The target is a C1q domain-containing protein from an unclassified Picosynechococcus, and the binder is a 63-residue minibinder.
Target sequence: MLRGLIKPDGTIYSGSGFTSRKISTGLYEITFSTRFADHPAVIATQDFPNTVNSSGGDTRDNAVVVDISQRKCRIKCGGGSGSASDRYFSFLAIGLR
Starting binder sequence: SSEERAIDRMVRELAREFGLSKKEARDLRAFLVNLRRGNPNMSDEAMLQKVRAFFEKAERMQQ

Co-folded model of the target and the binder:
Amino acid sequence: MLRGLIKPDGTIYSGSGFTSRKISTGLYEITFSTRFADHPAVIATQDFPNTVNSSGGDTRDNAVVVDISQRKCRIKCGGGSGSASDRYFSFLAIGLR
Amino acid sequence: SSEERAIDRMVRELAREFGLSKKEARDLRAFLVNLRRGNPNMSDEAMLQKVRAFFEKAERMQQ
């Protein structure tokens, strides 16, 4: 099982066993360091990490898993208007290795 | 707090149900914290159902 929290610029905030990059605004690609033996299950959520003065985030934001393979997945983050937007998101990926 | 207790209960239930390792349970807990923080209006039951469906799908793909 892999877990990650990804920053809006596509870099890793926390988690290991994968690499991450931003492909375009709000579109992210997670490359698994070890290929799954079969098609993995992936779940993602928007996140609004805050350490001091949290009042940020729009609860209408969403993170959608838009592609899954044995090697990679893609997550698309959208703002309250539904437009693609750079955001924090968290994910889990699990499968056979 | 009651929120922390709810998340800990969800982790224990799911870890037992799906046989999660200690590391996997910690990763699940971190994800549930993020899920609650990003979705403050999602009920405890909706969170459980969402994550349970994820693990059930993963089990089916192993068969």
């Amino acid at each position: 099982m892999l877990r990650g929290l990804i920053k809006p610029d596509g870099t890793i905030y926390s988690g290991s066993g994968f690499t991450s990059r931003k492909i375009s605004t709000g579109l992210y690609e997670i490359t698994f360091s070890t290929r799954f033996a079969d098609h993995p299950a992936v779940i993602a959520t928007q996140d609004f990490p805050n350490t001091v003065n949290s009042s940020g985030g729009d609860t209408r934001d969403n993170a959608v898993v838009v592609d899954i393979s044995q090697r990679k997945c893609r997550i698309k983050c959208g703002g309250g208007s539904g437009s693609a937007s750079d955001r924090y998101f968290s994910f889990l990926a699990i499968g056979l290795r | 707090s009651s929120e922390e207790r709810a998340i800990d209960r969800m982790v224990r239930e799911l870890a037992r149900e799906f046989g999660l390792s200690k590391k996997e349970a910690r990763d699940l807990r971190a994800f549930l914290v993020n899920l609650r923080r990003g979705n403050p209006n999602m009920s405890d039951e909706a969170m459980l159902q969402k994550v349970r469906a994820f693990f059930e799908k993963a089990e089916r793909m192993q068969q």
The structures and the binding outcomes described here all come from a structure prediction model; none of them has been measured.

The first variant makes two swaps in helix 2 of the binder, E24→W and G38→T. Predicted affinity decreases sharply, and the starting design stays the best design so far. In that design, E24 sits against the target's M1, and the backbone of G38 hydrogen-bonds to the target's Q46. With both swaps in place, the model no longer settles on a trustworthy placement of the binder, so the new contacts cannot be read. Threonine adds bulk where glycine has no side chain, which may disturb a close approach, but the two swaps are not separated here.

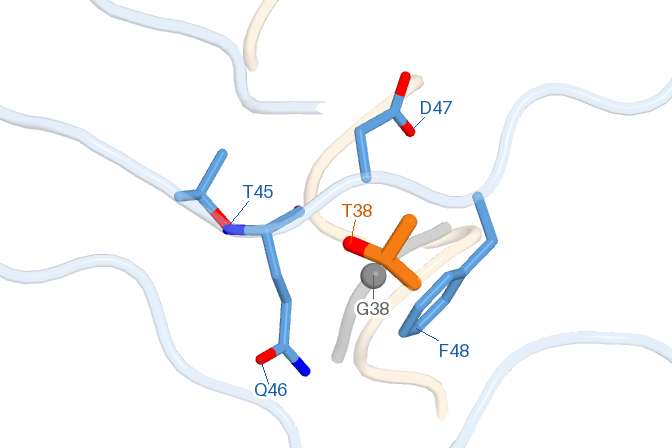
Close-up of G38→T, the variant laid onto the earlier design's pose, with the target's T45, Q46, D47 and F48 in blue, the old side chain in gray and the new one in orange. These views use one predicted model apiece and draw its polar contacts as dashes; the description keeps to bonds found in a majority of the models.

The next variant turns to helix 3, with F55→W/M61→Q. Predicted affinity is lower, so neither swap is kept. W55 holds the same target neighbors as F55 did, M1 and I94. Q61 keeps only a light touch on H39, P40 and A41, where M61 sat firmly, and binder residue N34 loses its hydrogen bond to S90. Glutamine is more polar than methionine and may suit this patch less well, but the pair leaves open which swap is responsible.

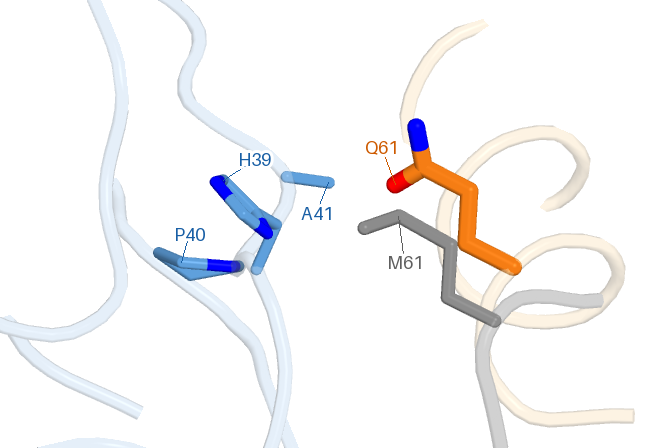
Close-up of M61→Q, with the target's H39, P40 and A41.

Another variant returns to the end of helix 2 and the loop after it, with G38→A/P40→L. Predicted affinity drops by a large margin, and the starting design remains the reference. The backbone hydrogen bond from G38 to Q46 disappears, and A38 rests on F48 instead. In the loop, P40 leaves T59, and L40 only grazes S54 and S55. Even alanine's small side chain is bulkier than glycine's lone hydrogen, which may be enough to cost the Q46 contact. The share due to L40 is unknown.

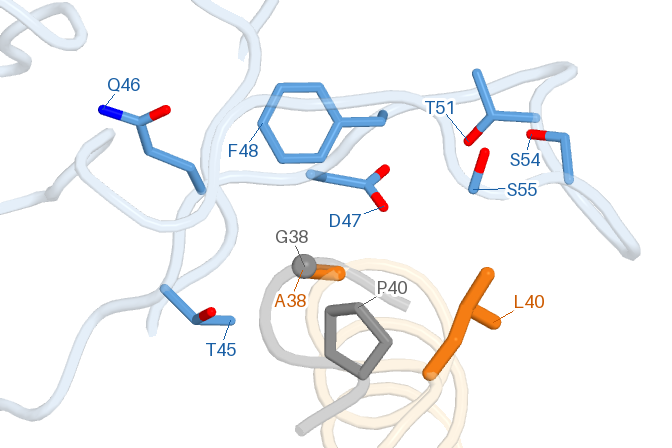
Close-up of G38→A/P40→L, with the target's T45, Q46, D47, F48, T51, S54 and S55.

A single swap in the middle of helix 2 follows, L35→F. Predicted affinity increases, and this variant becomes the best design so far. Both the old and the new side chain lie against T45, on a strand of the target. Around them, the binder's F31 now also reaches R3 and its A58 meets I94, while N34 loses its hydrogen bond to S90 and K50 leaves I43. Phenylalanine is larger than leucine and probably fills the space beside T45 more fully.

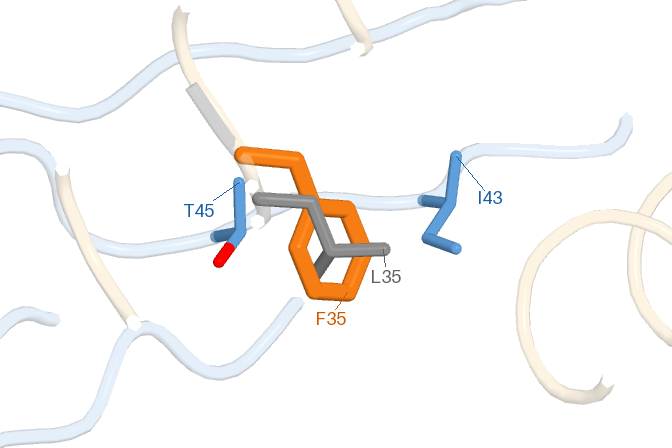
Close-up of L35→F, with the target's I43 and T45.

With F35 in place, the next swap is M61→T, near the end of helix 3. Predicted affinity is lower, and M61 stays. The methionine lies on the target's H39 and A41; the threonine has no lasting contact with the target at all. Threonine is shorter and more polar, so it probably cannot cover this patch.

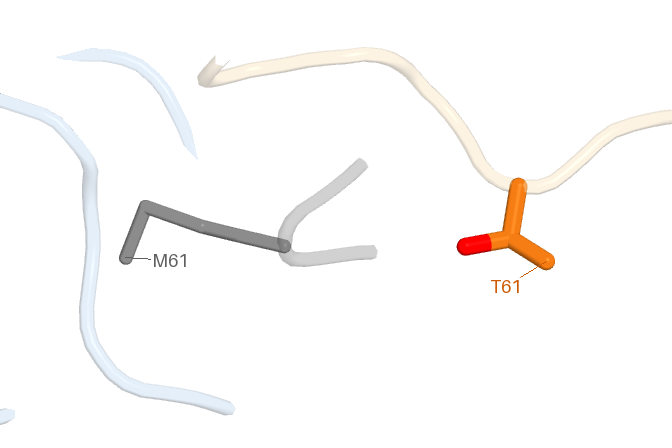
Close-up of M61→T, the old binder laid onto the new pose, with no target residue close enough to be drawn.

Position 35 is then tested again, with F35→R. Predicted affinity falls steeply, and F35 is retained. The phenylalanine sits on T45, but with arginine the model finds no dependable arrangement of the two proteins, so there are no new contacts to interpret. A likely reason is that a positive charge is poorly suited to a place where a nonpolar ring was working well.

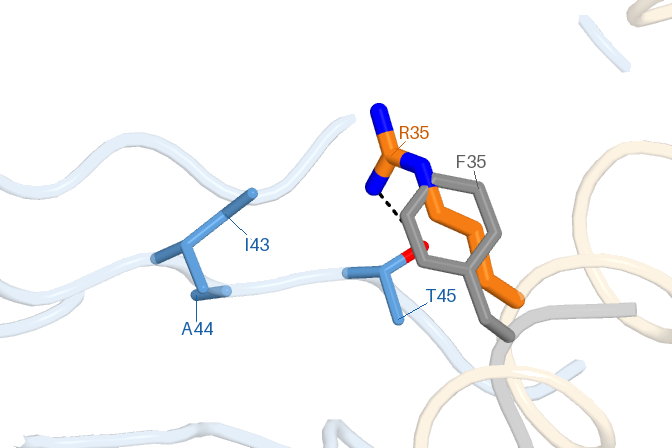
Close-up of F35→R, with the target's I43, A44 and T45.

One swap in helix 2 and one in helix 3 come together in R37→V/F54→I. Predicted affinity is far lower, and the best design so far does not change. R37 forms a salt bridge with the target's D47 and lies along F48, P49 and V52; V37 merely brushes D47 and F48. I54 keeps A41 and I43 but gives up V42, L92 and I94. The G38 hydrogen bond to Q46 is lost too, although N34 regains its bond to S90. Valine has no charge to offer D47, which probably hurts, but the pair does not isolate that effect.

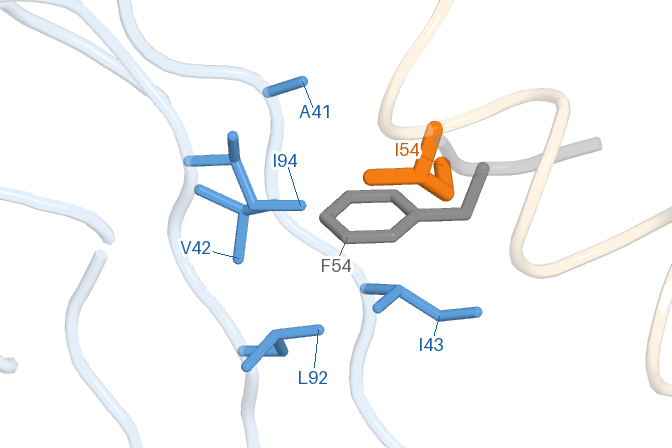
Close-up of F54→I, with the target's A41, V42, I43, L92 and I94.

In the first half of helix 2, the swap is D27→W. Predicted affinity decreases, and D27 is kept. The aspartate pairs with the target's R3 through a salt bridge. Tryptophan spreads over M1, L2 and R3, and the binder's L20 and F55 pick up contacts with M1 and L92. The wider contact does not pay off in the prediction, perhaps because nothing replaces the negative charge facing R3.

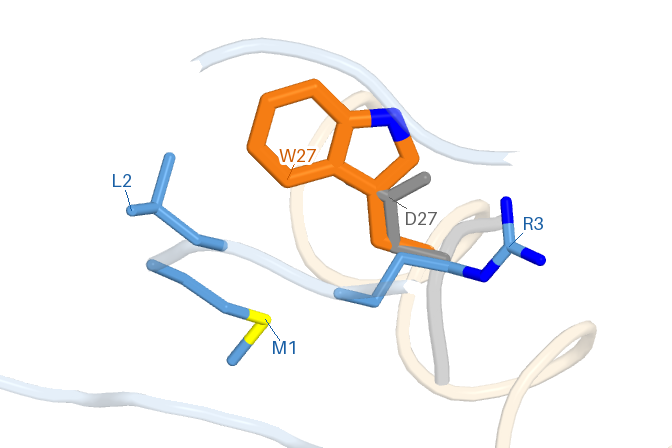
Close-up of D27→W, with the target's M1, L2 and R3.

Helix 3 is next, with F54→Q. Predicted affinity is about the same, so the swap is not carried forward. F54 spans A41, V42, I43, L92 and I94, whereas Q54 holds only I43. The D27 salt bridge with R3 also vanishes from the model. F35 gains I43 and K57 gains A41, which may compensate in part, but the contacts do not really explain why so much loss costs so little.

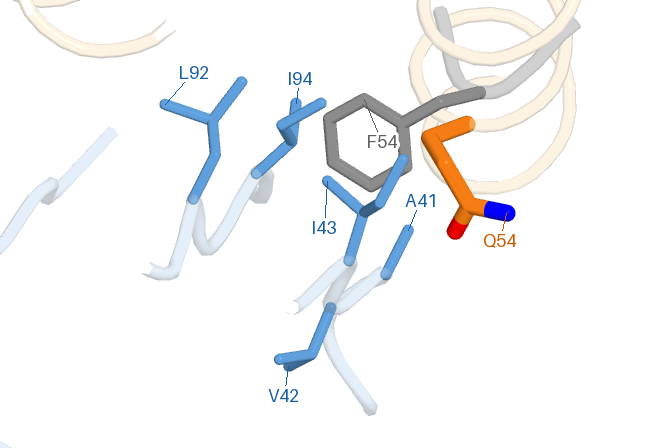
Close-up of F54→Q, with the target's A41, V42, I43, L92 and I94.

The variant E3→R/F31→Y pairs a swap in helix 1 with one in helix 2. Predicted affinity barely moves, and the earlier design is kept. Residue 3 has no lasting contact with the target before or after. Y31 keeps all the neighbors of F31: R3, I43, T45, S90, F91 and L92. Tyrosine is an aromatic ring much like phenylalanine with a hydroxyl added, so it probably fits the same space.

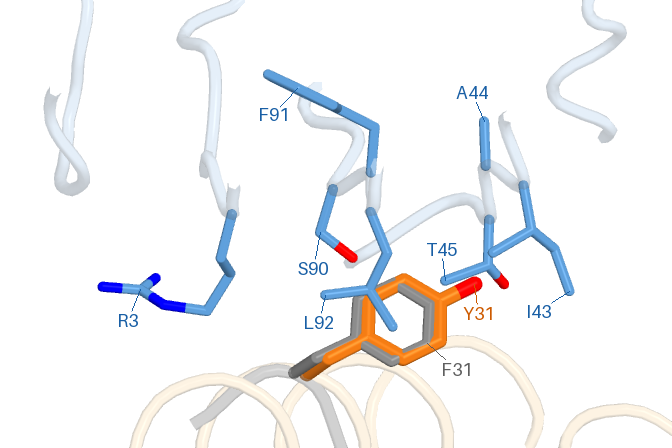
Close-up of F31→Y, with the target's R3, I43, A44, T45, S90, F91 and L92.

Next come A30→L in helix 2 and P40→S in the loop that follows. Predicted affinity increases, and both swaps are carried forward in a new best design so far. Residue 30 lies on the target's R3 in either form, and the larger leucine may cover more of it. P40 had no lasting contact in the previous best, while S40 lightly touches S55 and T59. The gain belongs to the pair, since neither swap is tested alone.

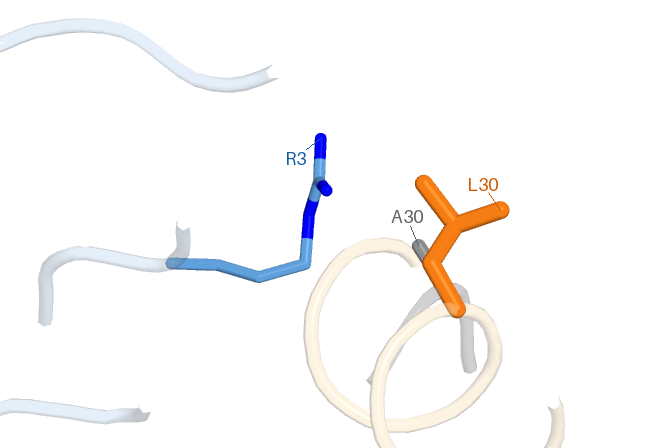
Close-up of A30→L, with the target's R3.

From this design, a variant makes two swaps in helix 2, E24→A/L30→I. Predicted affinity is essentially unchanged, and neither is adopted. A24 has only a faint contact with M1, where E24 sat closely. I30 stays on R3 as L30 did, and N34 loses its contact with S90. Isoleucine and leucine are similar in size and both nonpolar, which probably makes them near equivalents here.

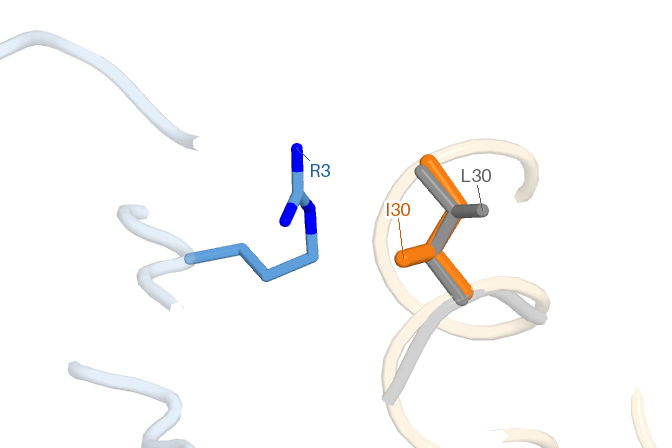
Close-up of L30→I, with the target's R3.

Another pair is L30→T/M61→Q. Predicted affinity again stays level, and the best design so far is unaltered. T30 still rests on R3. Q61 touches D38, H39, P40 and A41 only weakly, and N34 loses both D47 and S90. The contacts suggest a loss that the prediction does not show, so glutamine at 61 looks more tolerable here than its earlier pairing with W55 implied.

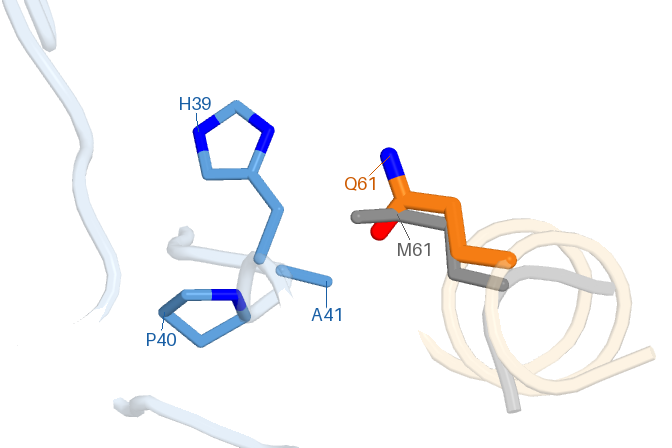
Close-up of M61→Q, with the target's H39, P40 and A41.

The variant D27→A/N41→Q changes helix 2 and the loop after it. Predicted affinity is lower, and both original residues stay. A27 loses the salt bridge with R3 and makes only slight contact with M1 and R3. Q41 remains on T59 just as N41 did. Alanine cannot supply the charge that R3 attracts, which is the likelier cause, though the swaps are not separated.

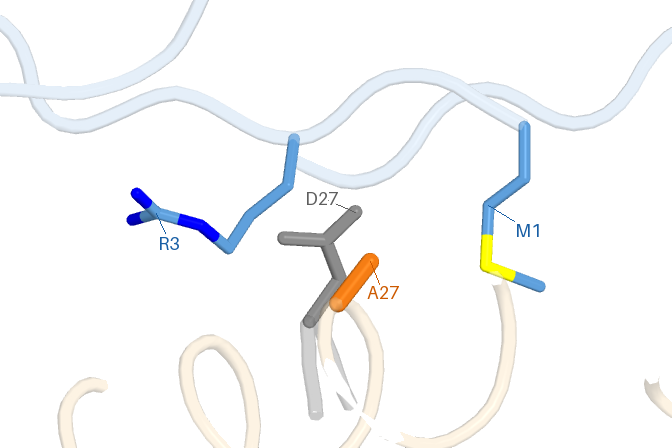
Close-up of D27→A, with the target's M1 and R3.

N34→A in helix 2 is combined with Q62→M near the end of helix 3. Predicted affinity is higher, and the variant becomes the best design so far. A34 keeps D47 and gives up S90. M62 extends from L96 to I94 and G95 as well. Methionine is less polar than glutamine and probably suits I94 and L96 better, but the improvement is shared by both swaps.

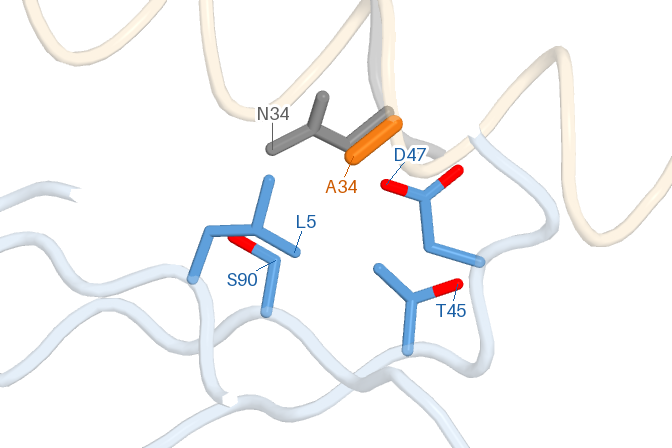
Close-up of N34→A, with the target's L5, T45, D47 and S90.

A conservative swap in helix 2 follows, L28→M. Predicted affinity decreases greatly, and L28 is kept. The leucine has only passing contact with M1 and L92, while the methionine sits more firmly on L92. Both side chains are nonpolar, and the contacts give no explanation for so large a drop.

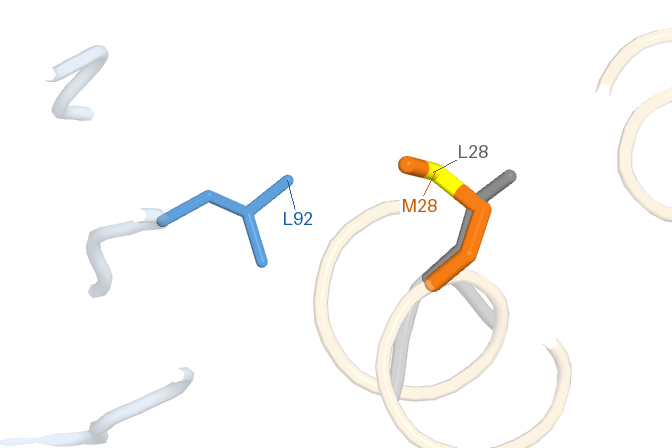
Close-up of L28→M, with the target's L92.

Position 31 in helix 2 is revisited with F31→W. Predicted affinity is much lower, and F31 remains. W31 keeps I43, T45, S90, F91 and L92, adds A44, and hydrogen-bonds to the backbone of S90. The added contacts do not account for the result; tryptophan's greater size may simply strain a space that phenylalanine and tyrosine fit.

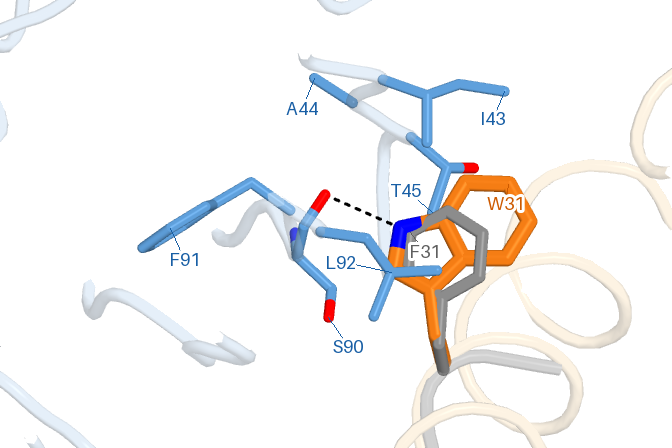
Close-up of F31→W, with the target's I43, A44, T45, S90, F91 and L92.

The overall best is therefore the design carrying A30→L, N34→A, L35→F, P40→S and Q62→M, with a predicted affinity far higher than that of the starting design.
Final binder sequence: SSEERAIDRMVRELAREFGLSKKEARDLRLFLVAFRRGNSNMSDEAMLQKVRAFFEKAERMMQ

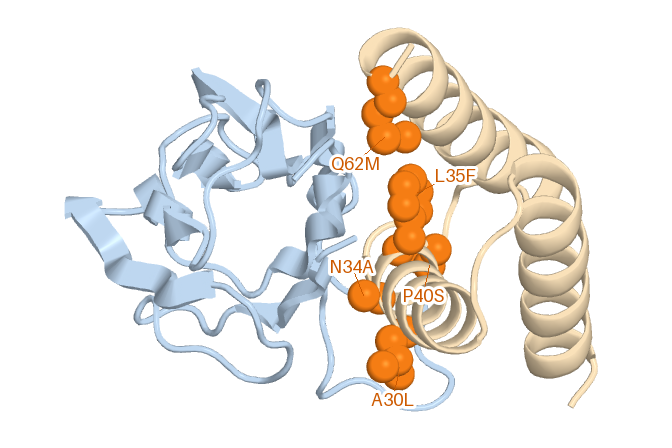
The whole final complex, with the target in pale blue, the binder in pale orange, and the side chains that differ from the start as orange spheres.

For this target, the predictions favor a nonpolar core framed by charges. At the center, position 31 wants an aromatic ring of phenylalanine or tyrosine size against I43, T45 and the S90–L92 strand, and tryptophan is best avoided. Position 35 favors phenylalanine beside T45 over leucine, and strongly disfavors arginine. L28 is worth leaving alone, though the reason is unclear.

At the edges, D27 faces R3, and both replacements lower predicted affinity, one of them alongside another swap. R37 faces D47 and is best kept positive, although its only test also changes F54. G38 is best left as glycine: both variants that replace it fare badly, each with a second swap.

Position 30 accepts leucine, isoleucine or threonine over R3. On helix 3, methionine at 62 looks promising near I94 and L96, but its benefit is not isolated from N34→A. At 61, methionine is the safer choice by H39 and A41; threonine is worse, and glutamine gives mixed results. Position 54 is more forgiving than its many contacts suggest, since glutamine there costs almost nothing. More contact, then, is not a reliable guide by itself: size and charge that suit the neighboring target residues appear to matter more.